# An antibody Fv at the surface of ErpA

The starting design was an antibody Fv that sat across a short helix and the neighbouring strands and loops of ErpA, the iron-sulfur cluster insertion protein of Escherichia coli.

Target: MSDDVALPLEFTDAAANKVKSLIADEDNPNLKLRVYITGGGCSGFQYGFTFDDQVNEGDMTIEKQGVGLVVDPMSLQYLVGGSVDYTEGLEGSRFIVTNPNAKSTCGCGSSFSI

Starting design: VH: QVQLVQSGAEVKKPGSSVKVSCKASGGSFSSSIIHWVRQAPGQGLEWMGIIVPIVDFTYYNQRFKGRVTITADESTSTAYMELSSLRSEDTAVYYCARHYYDLDSFELETVWGQGTLVTVSS VL: DIVMTQTPLSLSVTPGQPASISCRSSQSFLSEYASKKLHWYLQKPGQSPQLLIYEVSNRASGVPDRFSGSGSGTDFTLKISRVEAEDVGVYYCMQLVQYPFTFGQGTKLEIK

Modelled complex:
Amino acid sequence: MSDDVALPLEFTDAAANKVKSLIADEDNPNLKLRVYITGGGCSGFQYGFTFDDQVNEGDMTIEKQGVGLVVDPMSLQYLVGGSVDYTEGLEGSRFIVTNPNAKSTCGCGSSFSI
Amino acid sequence: QVQLVQSGAEVKKPGSSVKVSCKASGGSFSSSIIHWVRQAPGQGLEWMGIIVPIVDFTYYNQRFKGRVTITADESTSTAYMELSSLRSEDTAVYYCARHYYDLDSFELETVWGQGTLVTVSS
Amino acid sequence: DIVMTQTPLSLSVTPGQPASISCRSSQSFLSEYASKKLHWYLQKPGQSPQLLIYEVSNRASGVPDRFSGSGSGTDFTLKISRVEAEDVGVYYCMQLVQYPFTFGQGTKLEIK
Repeated sequence: MSDDVALPLEFTDAAANKVKSLIADEDNPNLKLRVYITGGGCSGFQYGFTFDDQVNEGDMTIEKQGVGLVVDPMSLQYLVGGSVDYTEGLEGSRFIVTNPNAKSTCGCGSSFSI
Repeated sequence: QVQLVQSGAEVKKPGSSVKVSCKASGGSFSSSIIHWVRQAPGQGLEWMGIIVPIVDFTYYNQRFKGRVTITADESTSTAYMELSSLRSEDTAVYYCARHYYDLDSFELETVWGQGTLVTVSS
Repeated sequence: DIVMTQTPLSLSVTPGQPASISCRSSQSFLSEYASKKLHWYLQKPGQSPQLLIYEVSNRASGVPDRFSGSGSGTDFTLKISRVEAEDVGVYYCMQLVQYPFTFGQGTKLEIK
């Protein structure tokens, strides 16, 4: 356990802090940021973000700063070697995925449900 | 453009095993999600299980009670489904189906194999 | 297991008329993530299934715009605005929300 292999996906401090702030007023301590692949949609999203309190068999979870990230195994293959981050800028603030194996990275596809 | 070619039809006796192959051609196998689905004669579709080779994930429909094994060989771009302890109700067409999210178009693409008839009879 | 219930199980339609197929899940898909894990397939006579609609409402590549999907929660609908002869076959909904993944029992579409 103390010699665990490196996680296939990084969950940054910035993302974890934002998750913590977004769920702070919720009565559900099991809420996690779910990251997933979605095709289609009006905005051309390739990564989706939502809050989910369910963990299905085969889901990968990452805990940081008392909050969790969850990814289903079908989506995980598109995230391996990358990171889930949160950025703030002139275009606004959003969760993003940085993935060295993707042809393009898109941080726009944020959706939140609390 | 990816195509899936399955192994040929088989006739099996009760209690034996069958291993159906599903070879991908015309594209990359490594980012594939492979489902196995069967269809008994005149019946609907029944999901058997899934493999996601790049993250070494498999999940089986528990109604098969551990009789199903799904594997993949990335070097040959081939997935396999093995069903053991065959019974007459296992007579069906067995399909493999590849799911792939195209990160450039944001579309889900799917391709199904042609199906493999497995007949179990005494 | 989530049971997907399709209605009707059989449908006979005059060419040019609309058709509507319902798919109801035994459990609500509680989040916007889960509600997106619903696909529709068409199996034409003698063929393998093919994807029509993915993630509730997105048409697969090459699918005519007379096909549309909608729904949320427990209730999902596939609509064909004008049925054509090539639409004959069996339509299945499929949920990928919870293992085991399950199909509806199918809706056979015929031309009158």

Numbering runs sequentially along each chain. Antibody residues carry VH or VL, and unlabelled residues belong to ErpA. Every structure, and every verdict on binding, came from computation rather than measurement.

VH Ile33 and CDR-H2 lay against the helix, Pro73 to Tyr78. CDR-H3 reached from Tyr78 to the glycine-rich loop around Gly40, while VL Tyr33 rested on Arg34 and Tyr36.

## The CDR3 loops

The first mutant, VL Tyr99Leu, ranked about level with the start. The tyrosine had only brushed Glu57, Pro73 and Met74, and leucine still grazed Glu57, so there was probably little to lose. The start remained the incumbent, the best design so far.

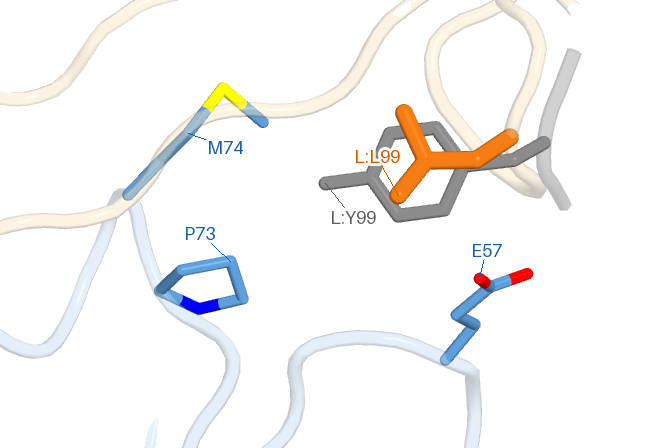
VL Tyr99Leu near Glu57, Pro73 and Met74, with the old side chain gray, the new one orange and target residues blue. Each close-up shows one of several predicted models, with close polar atoms joined by dashes; the text counts only contacts that most of the models share.

VH Leu103Gly with VH Phe106Gly also left predicted binding about unchanged. Their packing against Gly44, Phe45, Gln46 and Tyr78 disappeared, but the main-chain hydrogen bond from VH 106 to Gly40 survived. These large side chains seemed dispensable here, though the pair was not kept.

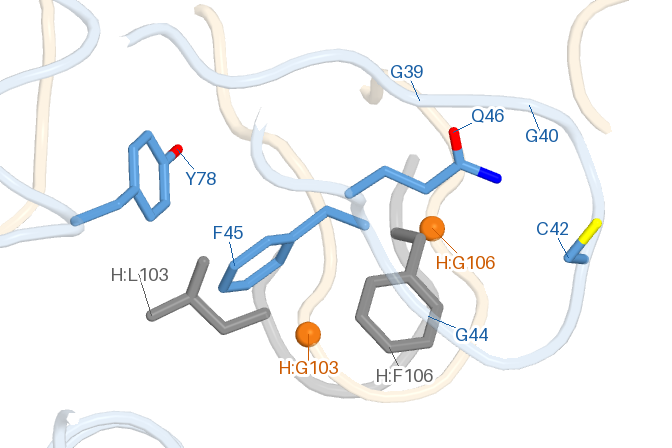
VH Leu103Gly and VH Phe106Gly beside Gly40, Phe45, Gln46 and Tyr78.

VH Tyr101Pro ranked worse. Proline kept the backbone hydrogen bond to Tyr78 and met Phe45, but gave up Ile37, Thr38 and Gly39. Its small ring presumably could not span that surface.

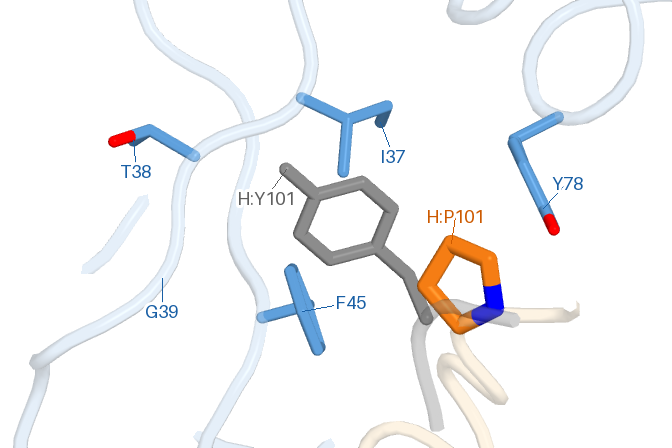
VH Tyr101Pro among Ile37, Thr38, Gly39, Phe45 and Tyr78.

## Around the helix

With VH Val55Ile, the modelled interface improved. This CDR-H2 side chain traded Leu76 and Gln77 for Pro73, and its neighbours both gained and lost packing. The contacts offered no clear explanation, but the mutant became the incumbent.

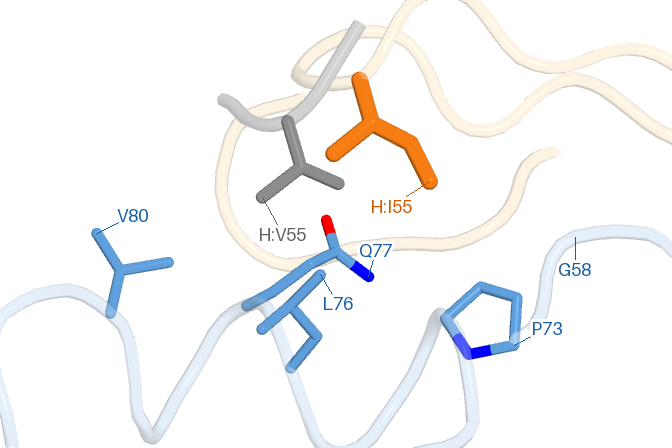
VH Val55Ile near Pro73, Leu76 and Gln77.

VL Lys37Arg with VL Tyr99Thr outperformed that incumbent in silico. In CDR-L1, lysine had made no steady contact. Arginine formed a salt bridge with Asp72 and hydrogen bonds to Ser75 and the Ile37 backbone, as its broad guanidinium group can donate in several directions. Threonine merely grazed Glu57, where tyrosine had packed. Arginine was the likelier contributor, but it was not tested alone and the pose shifted. Both mutations were carried forward.

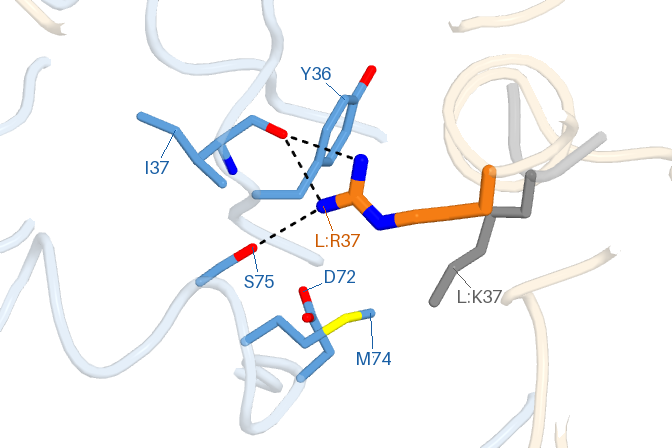
VL Lys37Arg with Ile37, Asp72 and Ser75.

## The Ile37 strand and surrounding loops

VH Tyr59Lys with VH Tyr101Ile gave a predicted loss. Despite its positive charge, lysine dropped the hydrogen bond to Glu57 and lay against Gly58. Isoleucine, like proline, held Tyr78 but let go of Ile37 through Gly39. The pose moved, and either mutation could have been responsible.

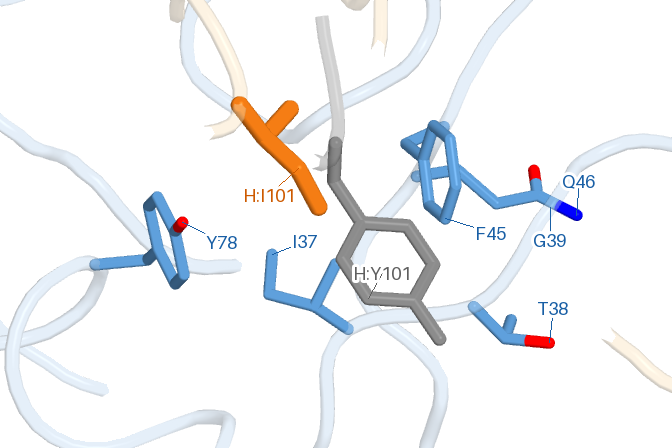
VH Tyr101Ile beside Ile37, Thr38, Phe45 and Tyr78.

VH Tyr101Phe with VL Val97Leu also made predicted binding weaker. The leucine preserved a backbone hydrogen bond to Asn56. Phenylalanine retained Ile37 and Tyr78 but lost Thr38 and Gly39, suggesting that tyrosine's hydroxyl added useful reach, although the pairing left this uncertain.

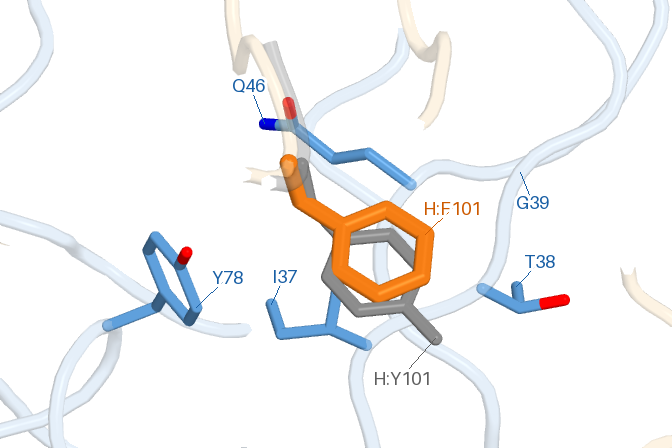
VH Tyr101Phe with Ile37, Thr38, Gly39 and Tyr78.

VH Phe106Ser with VL Arg37Thr ranked far worse. The Fv could not be placed reliably, so there were no new contacts to read. Phenylalanine had touched Gln46 and Cys106, but its earlier removal had been tolerated, which cast more suspicion on losing the arginine's polar network.

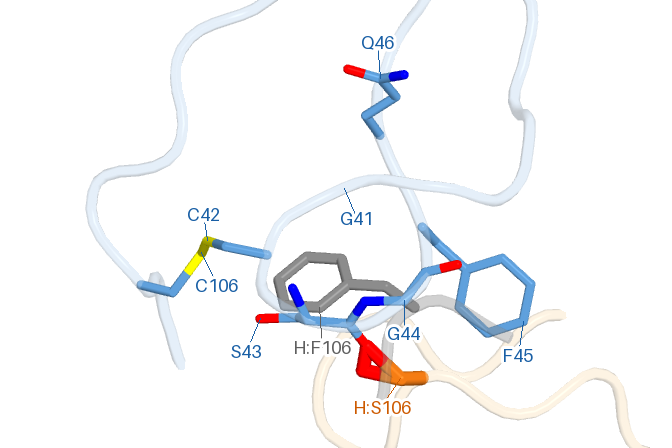
VH Phe106Ser near Phe45, Gln46 and Cys106.

VH Asp104Trp with VL Glu55Asn produced a large predicted loss, again without a trustworthy pose. Aspartate had rested against Lys103, and the CDR-L2 glutamate had hydrogen-bonded to Thr38 and the Gly39 backbone. Tryptophan's bulk, asparagine's shorter reach or the missing charges might have been the cause.

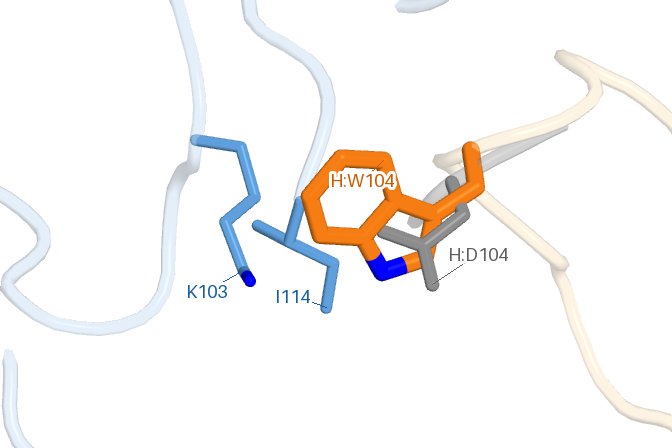
VH Asp104Trp near Lys103 and Ile114, with the old binder laid onto the new pose.

VH Tyr59Arg with VL Arg37Phe underperformed badly in silico. In a shifted pose, the new VH arginine exchanged Glu57 for a salt bridge to Asp3 and bonds to the Gly58 and Asp59 backbone. Phenylalanine lay against Asp72 and Met74 but could supply neither charge nor hydrogen bonds, a plausible source of the loss.

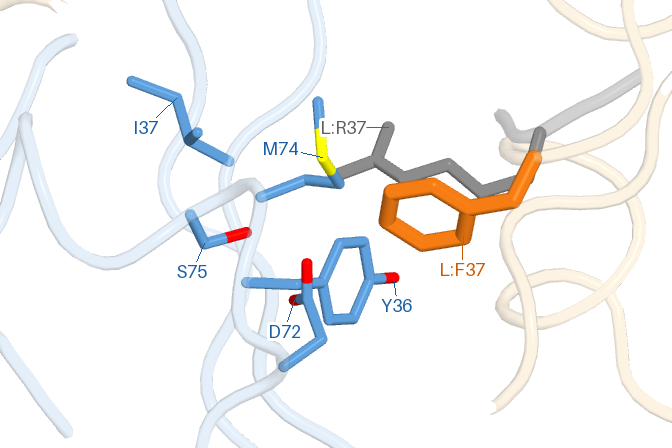
VL Arg37Phe among Ile37, Asp72, Met74 and Ser75.

With VH Tyr101Leu alone, the modelled interface deteriorated sharply. Leucine touched Phe45 and Tyr78, but lost Ile37 through Gly39, and the pose changed. Unlike the other replacements here, it also lost the backbone bond to Tyr78, which may explain the steeper fall.

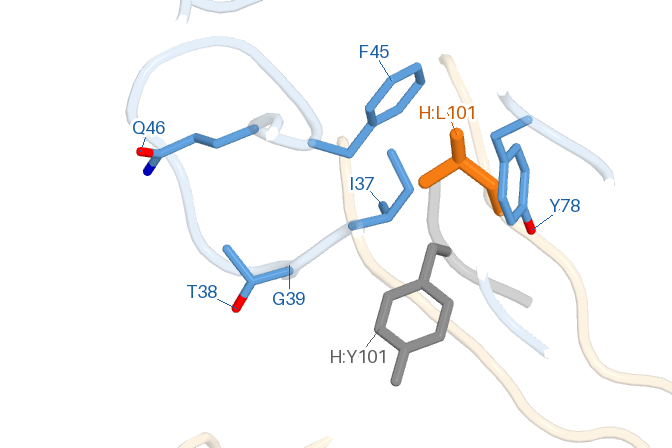
VH Tyr101Leu beside Ile37, Gly39, Phe45 and Tyr78.

## Met74 and the rim

VL Leu96Asn with VL Thr99Arg, both in CDR-L3, made predicted binding much weaker. Asparagine still met Met74, but put a polar amide against a hydrophobic side chain. Arginine bonded to the Glu57 backbone, while VH Tyr59 lost its own bond to that residue. Either change could have been costly.

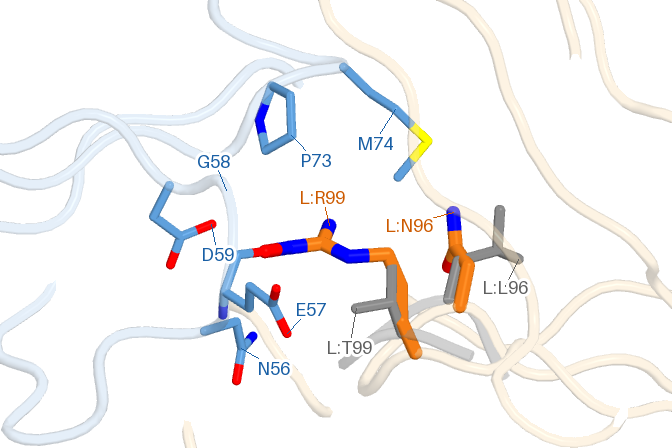
VL Leu96Asn and VL Thr99Arg near Glu57, Pro73 and Met74.

VH Ser30Thr made no appreciable difference to the ranking and was not retained. Both residues only skimmed Gln77 from CDR-H1, so the added methyl apparently had little to engage.

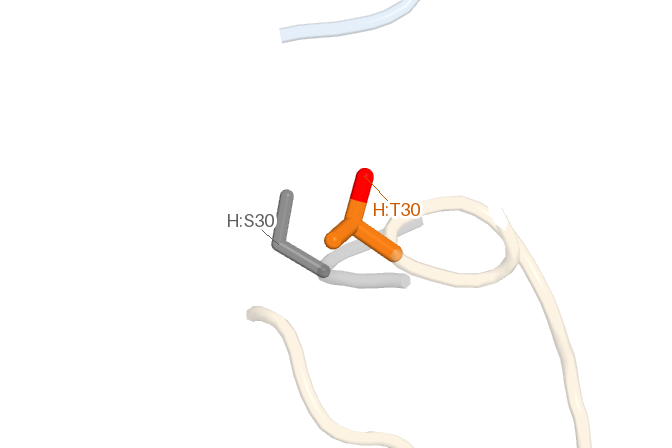
VH Ser30Thr, with no target residue close enough to be drawn.

VL Tyr33Trp ranked worse. Tryptophan kept the packing on Arg34, Tyr36 and Asp72 and added a hydrogen bond to Asp52, so local contacts did not explain the result. Across the interface, however, CDR-H2 lost some packing on Met74 and Gln77, perhaps the price of accommodating the larger ring.

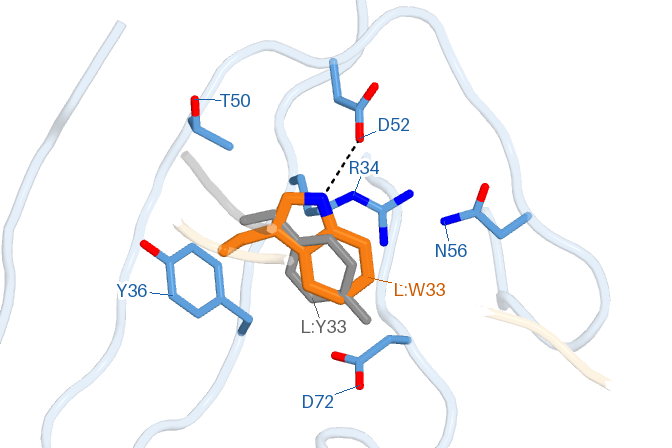
VL Tyr33Trp with Arg34, Tyr36, Asp52 and Asp72.

## The VH loops near Gln77

VH Ser32Arg with VH Phe106Gln underperformed in silico. Arginine, like serine, scarcely reached Gln77. Glutamine swapped packing on Gln46 and Cys106 for contact with Gly44 and a bond to the Phe45 backbone. Contacts along the helix also rearranged, leaving no single evident cause.

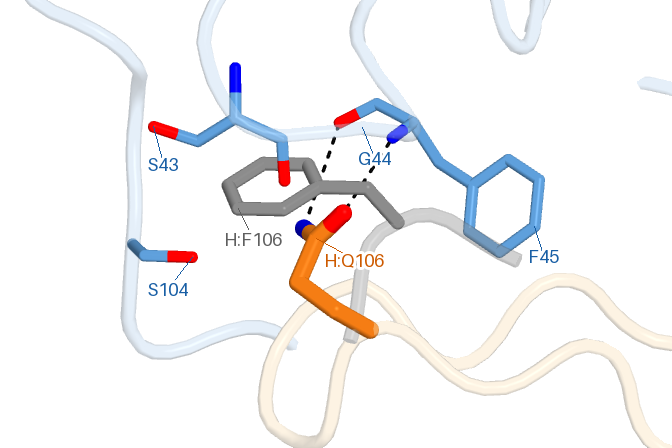
VH Phe106Gln near Gly44 and Phe45, with the old binder laid onto the new pose.

VH Val52Leu with VH Ile54Arg brought a predicted gain. Both old residues had packed only against Gln77. Leucine now reached Leu76 too, while arginine lay along Gln77 and Val80 and hydrogen-bonded to their backbones. Helix ends expose carbonyls that suit such a donor, although the mutations' shares could not be separated. Both were kept.

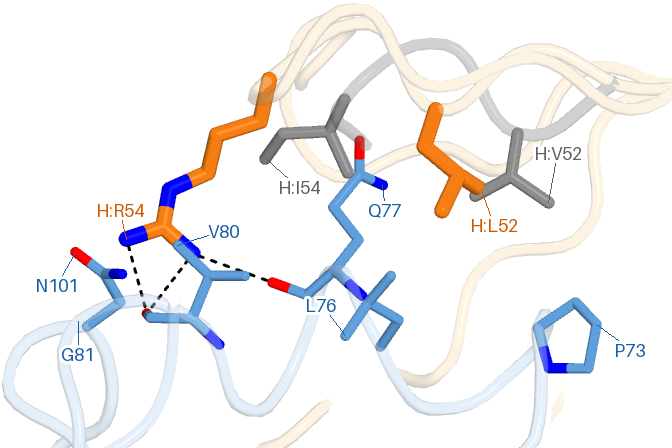
VH Val52Leu and VH Ile54Arg beside Leu76, Gln77 and Val80.

## The whole interface

That mutant was the best overall and ranked far better than the start. It carried VH Val52Leu, VH Ile54Arg, VH Val55Ile, VL Lys37Arg and VL Tyr99Thr.

Final design: VH: QVQLVQSGAEVKKPGSSVKVSCKASGGSFSSSIIHWVRQAPGQGLEWMGIILPRIDFTYYNQRFKGRVTITADESTSTAYMELSSLRSEDTAVYYCARHYYDLDSFELETVWGQGTLVTVSS VL: DIVMTQTPLSLSVTPGQPASISCRSSQSFLSEYASKRLHWYLQKPGQSPQLLIYEVSNRASGVPDRFSGSGSGTDFTLKISRVEAEDVGVYYCMQLVQTPFTFGQGTKLEIK

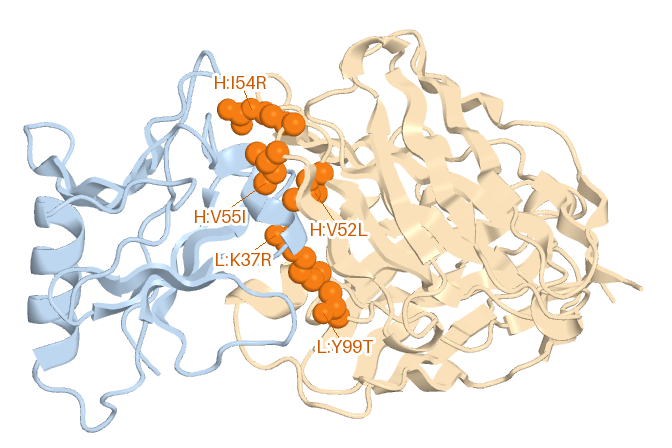
The final complex, with ErpA pale blue, the Fv pale orange and side chains that differ from the start as orange spheres.

The predictions favored hydrophobic cover for ErpA's helix, with VH Leu52 and VH Ile55 against Leu76 and VL Leu96 against Met74. They also favored designs with a long, charged donor at each end: VL Arg37 at Asp72 and Ser75, and VH Arg54 at the Gln77 and Val80 backbone. At VH 101 they preferred tyrosine, linking Tyr78 to Ile37 and Thr38, and the best design retained VL Glu55 as a hydrogen-bond partner for Thr38 and Gly39.

VH 30, VH 103, VH 106 and VL 99 tolerated some substitutions. The changes to avoid, on these predictions, were shortening VH Tyr101 and enlarging VL Tyr33. Paired mutations also argued, less directly, against replacing VL Arg37, VL Glu55 or VH Tyr59, adding bulk at VH 104, or making VL 96 polar.